Designing an antibody Fv against a Micrococcaceae acyl carrier protein

An aspartate on a loop of this acyl carrier protein sits where the heavy and light chains of the starting Fv meet. The structures and binding effects described here all come from computation, and none has been measured.

Target sequence: MDNNLTSFQLLQSLLIERMSIDSDEIIPKASLRDDLGMDSLDALELVAGLDEDLGIKLSEEHLANLYTVQDVVHYIDRARAGDI

Starting Fv: VH: QVQLQQSDAELVKPGASVKISCKASGYSLTRRRIHWVKQKPEQGLEWIGYIDAKYDKTKYNEKFKGKATLTADKSSSTAYMQLNSLTSEDSAVYFCKMAPHLYWGQGTTLTVSS VL: DIVMTQSQKFMSTSLGNRVSVTCKASQNIDVLVAWFQQKPGQSPKTLIYSAVLRASGVPDRFTGSGSGTDFTLTINNVQSEDLAEYFCQQLNKSPYTFGGGTKLEIK

Here is the predicted structure of the unmutated complex.
């Protein structure tokens, strides 16, 4: 693998680089909406970033069921494993 | 595509204030935090702070509190940095930027000379 | 504040060679480091983020590695356009500090 970042590190990278969230705000239990301040446009940017930077397709239907950082990490894990 | 266009070079006297602008085009100012960076020859780069125009939030390097004030005007898609009580130590090139893998502005040279 | 140290202020090389620029953090910053290239009179350009991820449009000859405190930017097959100054920056904890820079020259 050209990079060996964990799914958490990949998500962390996206949140810092594309959404300018500080690293200390990015903890597994953090709510995307309430703790990180993401609105629906930010959610679309996350979807775009997962695709553009990581090659991971995330449907809007699946995104609606993701509430915390850990939820997104789990989704990325499943995508990288080929489970979705 | 995305561009950050900064205001022209400034020559000012000690004790004055200056306001450097950073206009975003091709991308909404409210989508990303705008960071400001100071570069002096031989002293390298220093992070000044950022502004989050969506939430009207700022974060400052403690070294620059009281020296720099970051603001934004959403209607003109422009971020601003005001530098107060200028001394020769403030002479530098100042950059605005969006997240590390996005864009840097072209830089604004500030010369503080008596 | 986290201190980022680039111990090599100048490096000389020949075209086609492989060079490595190092950056050391004063504490563990995980992978939260970015690398920039700056040519004279120009603004910095992002090369690498999260220690290993190449920014869009950056040639494959630029690679990043490391985690924790020790980070390396490697330039394979150095080209004439790679003559620049290279900086690291940590994004782990504000203030988001930069290394002092490394100037790459051709003999």
């Amino acid at each position: 693998m050209d990079n060996n970042l964990t799914s958490f590190q990949l998500l962390q990278s996206l949140l810092i680089e594309r959404m300018s969230i500080d690293s200390d705000e990015i903890i597994p239990k953090a709510s995307l909406r309430d703790d990180l301040g993401m609105d629906s446009l930010d959610a679309l940017e996350l979807v775009a970033g997962l695709d553009e930077d990581l090659g991971i397709k995330l449907s809007e239907e699946h995104l609606a069921n993701l509430y915390t950082v850990q939820d997104v990490v789990h989704y990325i894990d499943r995508a990288r494993a080929g489970d979705i | 595509q995305v561009q950050l266009q900064q205001s022209d070079a400034e020559l000012v006297k000690p004790g004055a204030s200056v306001k450097i602008s950073c206009k975003a085009s091709g991308y909404s100012l409210t989508r990303r935090r705008i960071h400001w960076v100071k570069q002096k020859p031989e002293q390298g780069l220093e992070w000044i702070g950022y502004i989050d125009a969506k939430y009207d939030k700022t974060k400052y390097n403690e070294k620059f509190k009281g020296k720099a004030t970051l603001t934004a005007d959403k209607s003109s898609s422009t971020a601003y940095m005001q530098l107060n009580s200028l001394t020769s130590e403030d002479s530098a090139v100042y950059f605005c930027k969006m997240a590390p893998h996005l864009y840097w502005g072209q830089g604004t040279t500030l010369t503080v000379s008596s | 504040d986290i201190v980022m140290t680039q111990s090599q202020k100048f490096m000389s090389t020949s075209l086609g060679n492989r060079v490595s620029v190092t950056c050391k953090a004063s504490q563990n910053i995980d992978v939260l480091v970015a690398w920039f290239q700056q040519k004279p009179g120009q603004s910095p350009k992002t090369l690498i983020y999260s220690a290993v991820l190449r920014a869009s449009g950056v040639p494959d000859r630029f690679t990043g590695s490391g985690s924790g405190t020790d980070f390396t930017l490697t330039i394979n097959n150095v080209q004439s356009e790679d003559l620049a100054e290279y900086f690291c920056q940590q994004l782990n904890k504000s203030p988001y500090t930069f290394g002092g820079g490394t100037k790459l020259e051709i003999k």

Numbering is sequential along each chain. Binder residues are marked heavy-chain or light-chain, and unmarked residues are the target's. The aspartate is Asp22. The heavy chain also faces Asp39, Asp42 and Glu45, while the light chain covers Leu5 and the helix from Gln9 to Glu17. Each trial modifies the parent sequence, the best design so far, and is carried forward only if it improves on it.

Trial 1. Heavy-chain Y27N + Y55K, compared with the starting Fv, is predicted to enhance affinity and is carried forward. Heavy-chain position 27 has no steady contact before or after. In CDR-H2, the lysine trades the tyrosine's hydrogen bond and packing at Gly37 for a hydrogen bond to the Leu36 backbone. Positive charge may suit this acidic region, though neither replacement is tested alone.

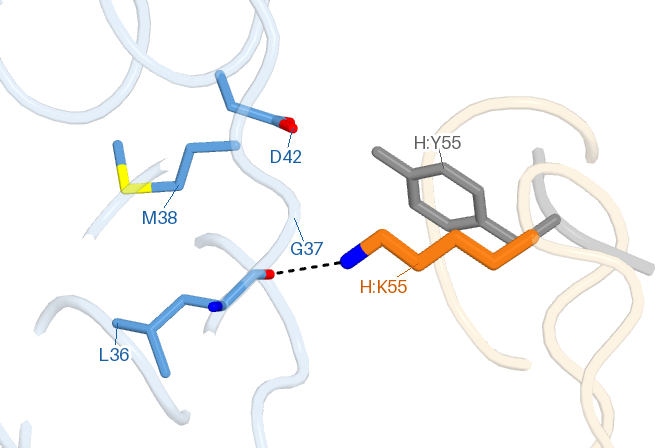
Heavy-chain Y55K near Leu36, Gly37 and Asp42, with the old side chain gray, the new one orange and target residues blue. Only one of the repeated predictions is pictured each time, with dashes for its possible hydrogen bonds; the description keeps to bonds found in a majority of the models.

Trial 2. Introduce heavy-chain R32K + K59Y + P100I and predicted binding declines. Heavy-chain Lys32 still bonds to the Arg18 backbone, but stops packing on Arg18 and Met19 and pairs with Glu45 instead of Asp42. The tyrosine forfeits salt bridges to Asp22 and Asp24, and the isoleucine only grazes Ile16 where proline rested on Arg18. Any of these losses could contribute.

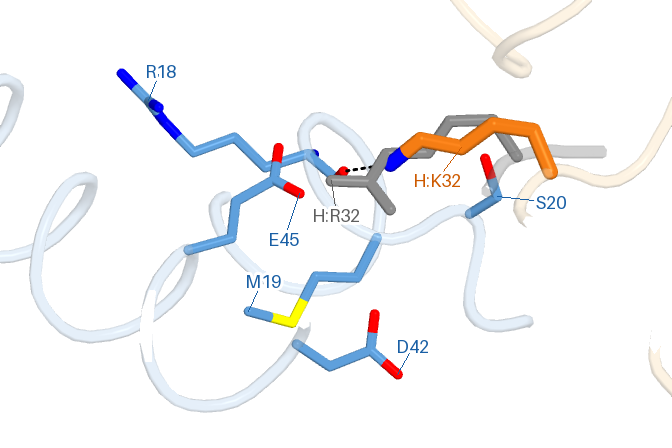
Heavy-chain R32K with Arg18, Met19, Asp42 and Glu45.

Trial 3. The heavy-chain Y50D + K59T + L102Y variant seems, in the model, to bind less strongly than the parent sequence. Heavy-chain Tyr102 gains packing on Glu17, but Asp22 loses its contacts with heavy-chain Tyr50, heavy-chain Lys59 and light-chain Tyr96. Stripping a carboxylate of partners and placing another negative charge nearby is plausibly costly.

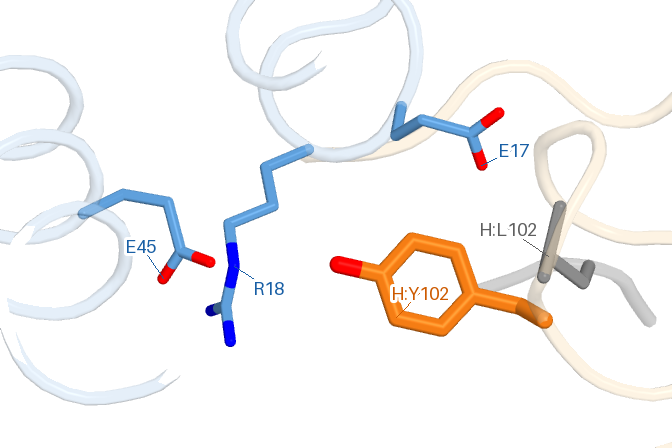
Heavy-chain L102Y with Glu17, Arg18 and Glu45.

Trial 4. Heavy-chain D52L is predicted to enhance affinity and joins the parent sequence. Neither side chain contacts the target steadily. Nearby, heavy-chain Arg33 exchanges its Asp22 salt bridge for packing on Ile21 and Asp22, and a light-chain backbone hydrogen bond to Ser23 gives way to one to Asp24. The benefit may come from removing a negative charge that faces an acidic surface.

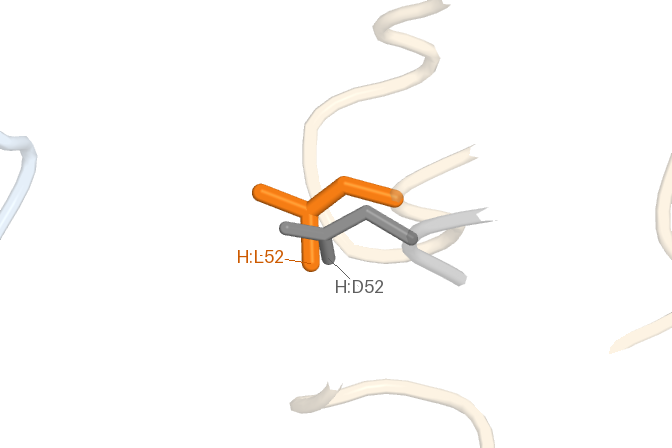
Heavy-chain D52L, with no target residue close enough to be drawn.

Trial 5. Combine heavy-chain R33S with light-chain Y49K + N92L and predicted binding improves, so all three are kept. The serine gives up arginine's packing and Glu25 salt bridge but hydrogen-bonds to Ser20 through both backbone and side chain. Heavy-chain Leu52 now rests on Ser20 and heavy-chain Lys57 reaches Asp22, perhaps because there is more room. Light-chain Lys49 lies against Glu17 as tyrosine did, and light-chain Leu92 gains a backbone hydrogen bond to Ser23. The credit cannot be divided.

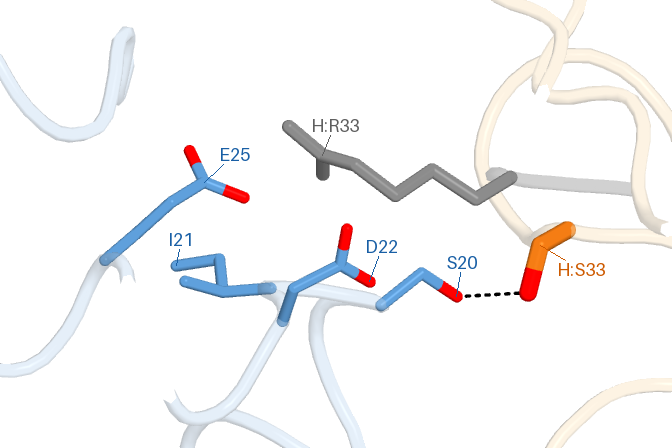
Heavy-chain R33S with Ser20, Ile21, Asp22 and Glu25.

Trial 6. The light-chain S50D variant appears in the model to bind less strongly than the parent sequence. This CDR-L2 position keeps its hydrogen bond to Ser13 and adds packing there, but heavy-chain His101 loses its hydrogen bond to Glu17. A carboxylate may be unwelcome one helical turn from that glutamate.

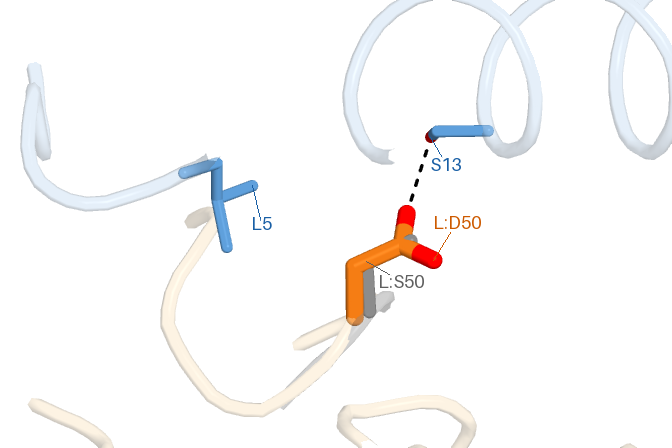
Light-chain S50D with Leu5 and Ser13.

Trial 7. Light-chain V52T + L92R is predicted to preserve affinity, and the parent sequence stands. Threonine only brushes Leu5, where valine packed against Asn3 and Leu5. Arginine retains the bond to Ser23, which uses the binder's backbone and so need not depend on the side chain.

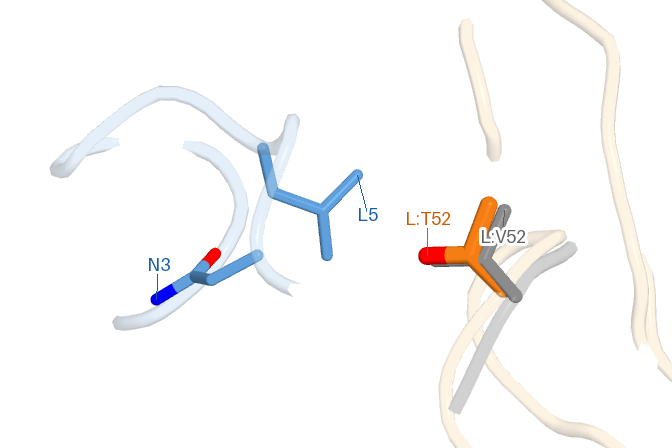
Light-chain V52T with Asn3 and Leu5.

Trial 8. Introduce light-chain L91V and predicted binding stays about the same. This CDR-L3 position also holds Ser23 through its backbone, and the shorter hydrophobic side chain leaves that bond intact.

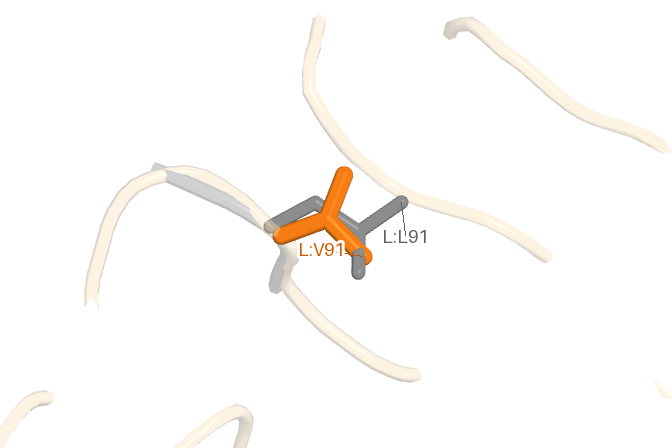
Light-chain L91V, with no target residue near enough to be drawn.

Trial 9. The heavy-chain P100R variant is modelled as binding less strongly than the parent sequence. Proline in CDR-H3 packs against Ile16 and Glu17, whereas arginine lies against Glu17 and Arg18. Lost hydrophobic contact and repulsion from Arg18 are likely costs, even on a mostly acidic target.

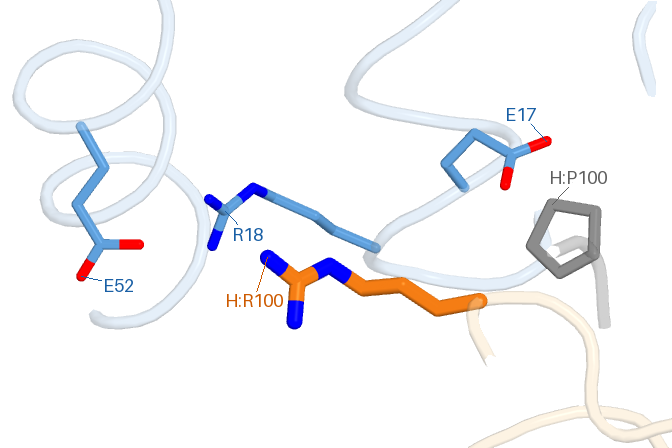
Heavy-chain P100R with Glu17, Arg18 and Glu52, the old binder laid onto the new pose.

Trial 10. Light-chain S50R is predicted to reduce affinity sharply. Arginine hydrogen-bonds to Gln12 instead of Ser13 and presses against both, while heavy-chain Pro100 loses its packing on Glu17. Since either charge fares worse here, the helix face probably favors a small, neutral side chain.

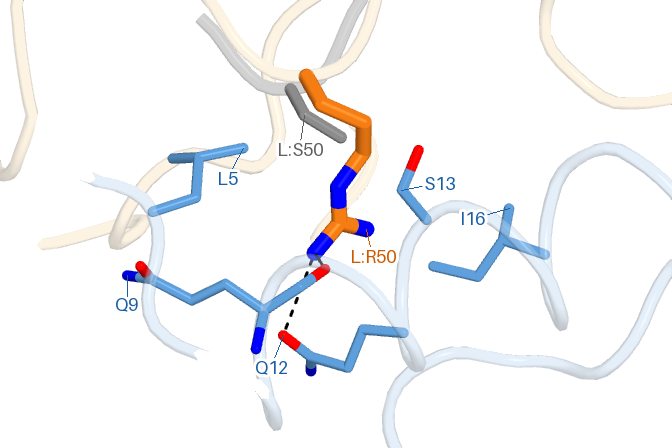
Light-chain S50R with Leu5, Gln9, Gln12, Ser13 and Ile16.

Trial 11. Introduce heavy-chain S33R + K54L and predicted binding falls steeply. The restored arginine touches Ser20 without serine's hydrogen bonds, and heavy-chain Leu52 leaves Ser20. The new leucine cannot replace lysine's salt bridge to Asp42, and heavy-chain Arg31 loses Asp39 and Leu41. Two regions suffer together, so neither replacement takes the blame alone.

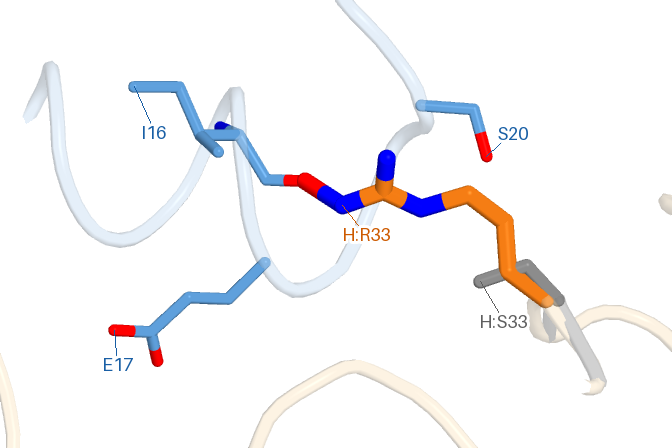
Heavy-chain S33R with Ile16, Glu17 and Ser20, the old binder laid onto the new pose.

Trial 12. The heavy-chain K59W variant seems, by computation, to bind far less strongly than the parent sequence. Tryptophan makes no steady contact where lysine paired with Asp22. Heavy-chain Tyr50 also loses Asp22, and heavy-chain Ser33 its backbone bond to Ser20, despite new salt bridges to Asp39 and Asp42 elsewhere. Together with the tyrosine and threonine trials, this suggests that the position needs its positive charge.

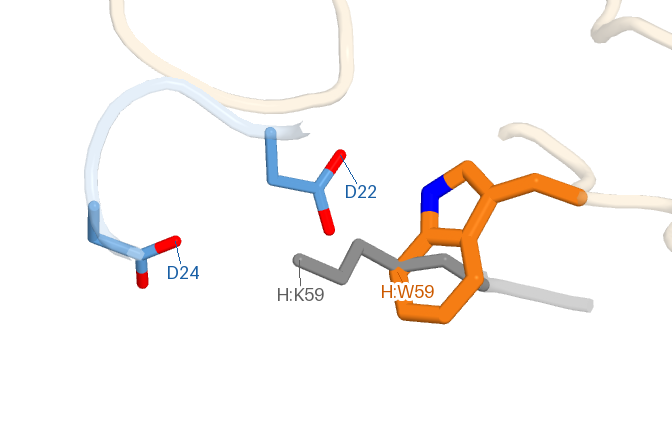
Heavy-chain K59W with Asp22 and Asp24.

Trial 13. Heavy-chain R32K + Y50H with light-chain K49F is predicted to preserve affinity. The lysine swaps a Glu45 salt bridge for a hydrogen bond to the Arg18 backbone. Histidine keeps tyrosine's hydrogen bond to Asp22, though not its packing, and phenylalanine still lies against Glu17. Each position retains a contact, which may explain the tolerance.

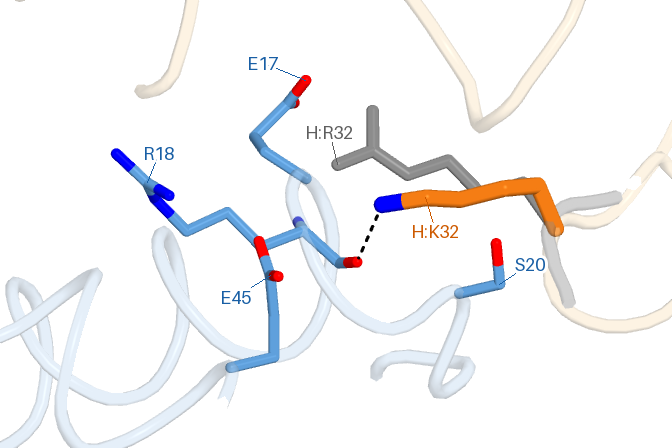
Heavy-chain R32K with Glu17, Arg18, Ser20 and Glu45.

Trial 14. Combine heavy-chain R31K + L52Q with light-chain L53H and predicted binding drops greatly. Despite its charge, lysine keeps none of arginine's contacts with Asp39, Asp42 and Leu41, perhaps lacking the broad guanidinium group needed to span them. Glutamine gives up the packing on Ser20, and histidine that on Leu5. CDR-H3 contacts with Glu17 also disappear, leaving the cause unresolved.

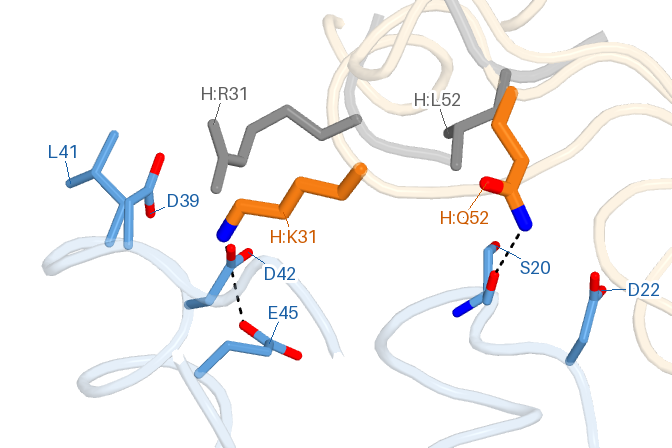
Heavy-chain R31K + L52Q with Ser20, Asp22, Asp39, Leu41, Asp42 and Glu45.

Trial 15. The light-chain V31I + L53Y + L91Q variant is modelled as binding far less strongly than the parent sequence. Isoleucine still packs on Leu5 and Gln9, tyrosine on Leu5, and glutamine keeps the backbone bond to Ser23, so these contacts do not explain the drop. Elsewhere, light-chain Val52 loses Leu5, heavy-chain Arg32 loses Glu45 and heavy-chain Leu52 loses Ser20, possibly because the added bulk shifts the fit.

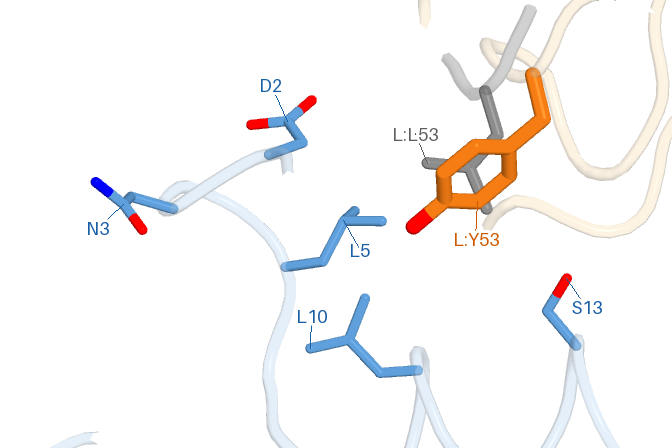
Light-chain L53Y with Asn3, Leu5, Leu10 and Ser13.

Trial 16. Light-chain V31F + L53T is predicted to reduce affinity substantially. Phenylalanine extends valine's packing on Leu5 and Gln9 to Ser13, while threonine loses Leu5. Heavy-chain hydrogen bonds to Ser20 and Leu36 are lost too. Crowding by the ring or poorer cover of Leu5 could be responsible.

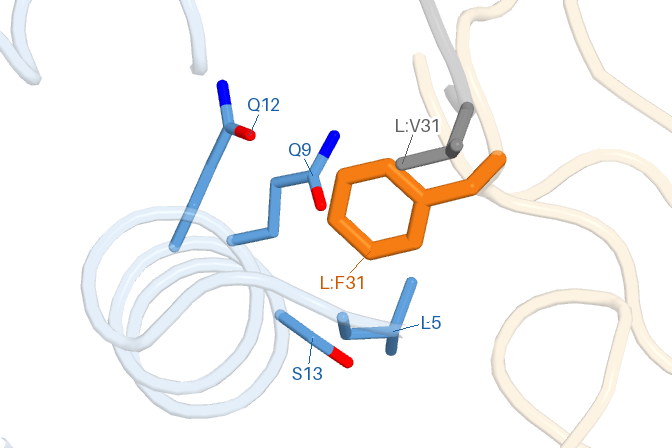
Light-chain V31F with Leu5, Gln9, Gln12 and Ser13.

Trial 17. Introduce heavy-chain K57R and predicted binding is about unchanged. Arginine keeps the salt bridge to Glu25 but drops the one to Asp22, which may matter little while heavy-chain Lys59 is there to pair with it.

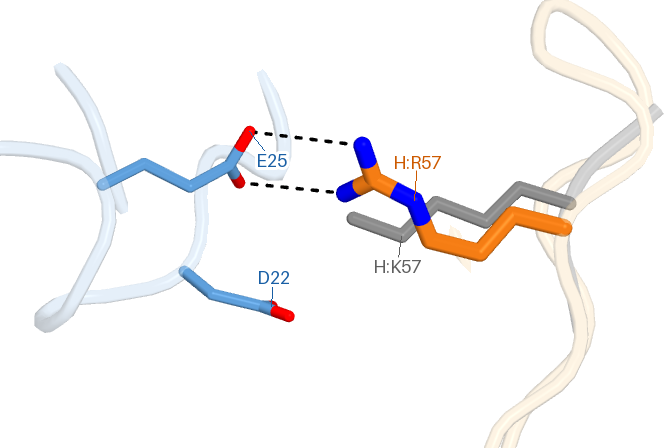
Heavy-chain K57R with Asp22 and Glu25.

The best design is the one from trial 5, carrying heavy-chain Y27N + R33S + D52L + Y55K and light-chain Y49K + N92L. Its interface is modelled with confidence, and it is predicted to bind far better than the starting Fv.

Final Fv: VH: QVQLQQSDAELVKPGASVKISCKASGNSLTRRSIHWVKQKPEQGLEWIGYILAKKDKTKYNEKFKGKATLTADKSSSTAYMQLNSLTSEDSAVYFCKMAPHLYWGQGTTLTVSS VL: DIVMTQSQKFMSTSLGNRVSVTCKASQNIDVLVAWFQQKPGQSPKTLIKSAVLRASGVPDRFTGSGSGTDFTLTINNVQSEDLAEYFCQQLLKSPYTFGGGTKLEIK

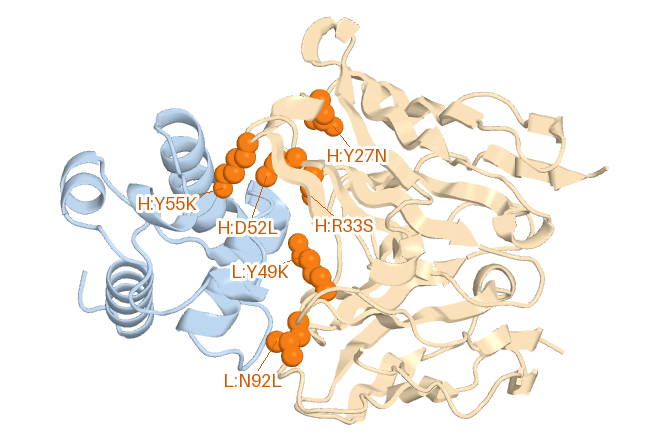
The final complex, with the target pale blue, the binder pale orange and side chains that differ from the start as orange spheres.

The predictions favor positive charge placed against the target's carboxylates: heavy-chain Lys59 at Asp22, lysine or arginine at heavy-chain 57 for Glu25, and heavy-chain Arg31 and Lys54 at the Asp39 and Asp42 patch. Asp22 also suits a hydrogen-bond donor, tyrosine or histidine, at heavy-chain 50. Around Ser20, the favored design has a small serine at heavy-chain 33 and leucine rather than aspartate at heavy-chain 52.

Along the helix, the predictions favor compact, neutral residues, namely light-chain Ser50 at Ser13 and heavy-chain Pro100 at Ile16 and Glu17. Leu5 appears best covered by light-chain Val31 and Leu53, although these are only tested in combinations. Light-chain 91 and 92 bond through their backbones and allow some variation. The changes to avoid are acidic residues near Asp22 or Glu17, arginine beside Arg18, loss of the charge at heavy-chain 59, and extra bulk against the helix, even when it adds contacts.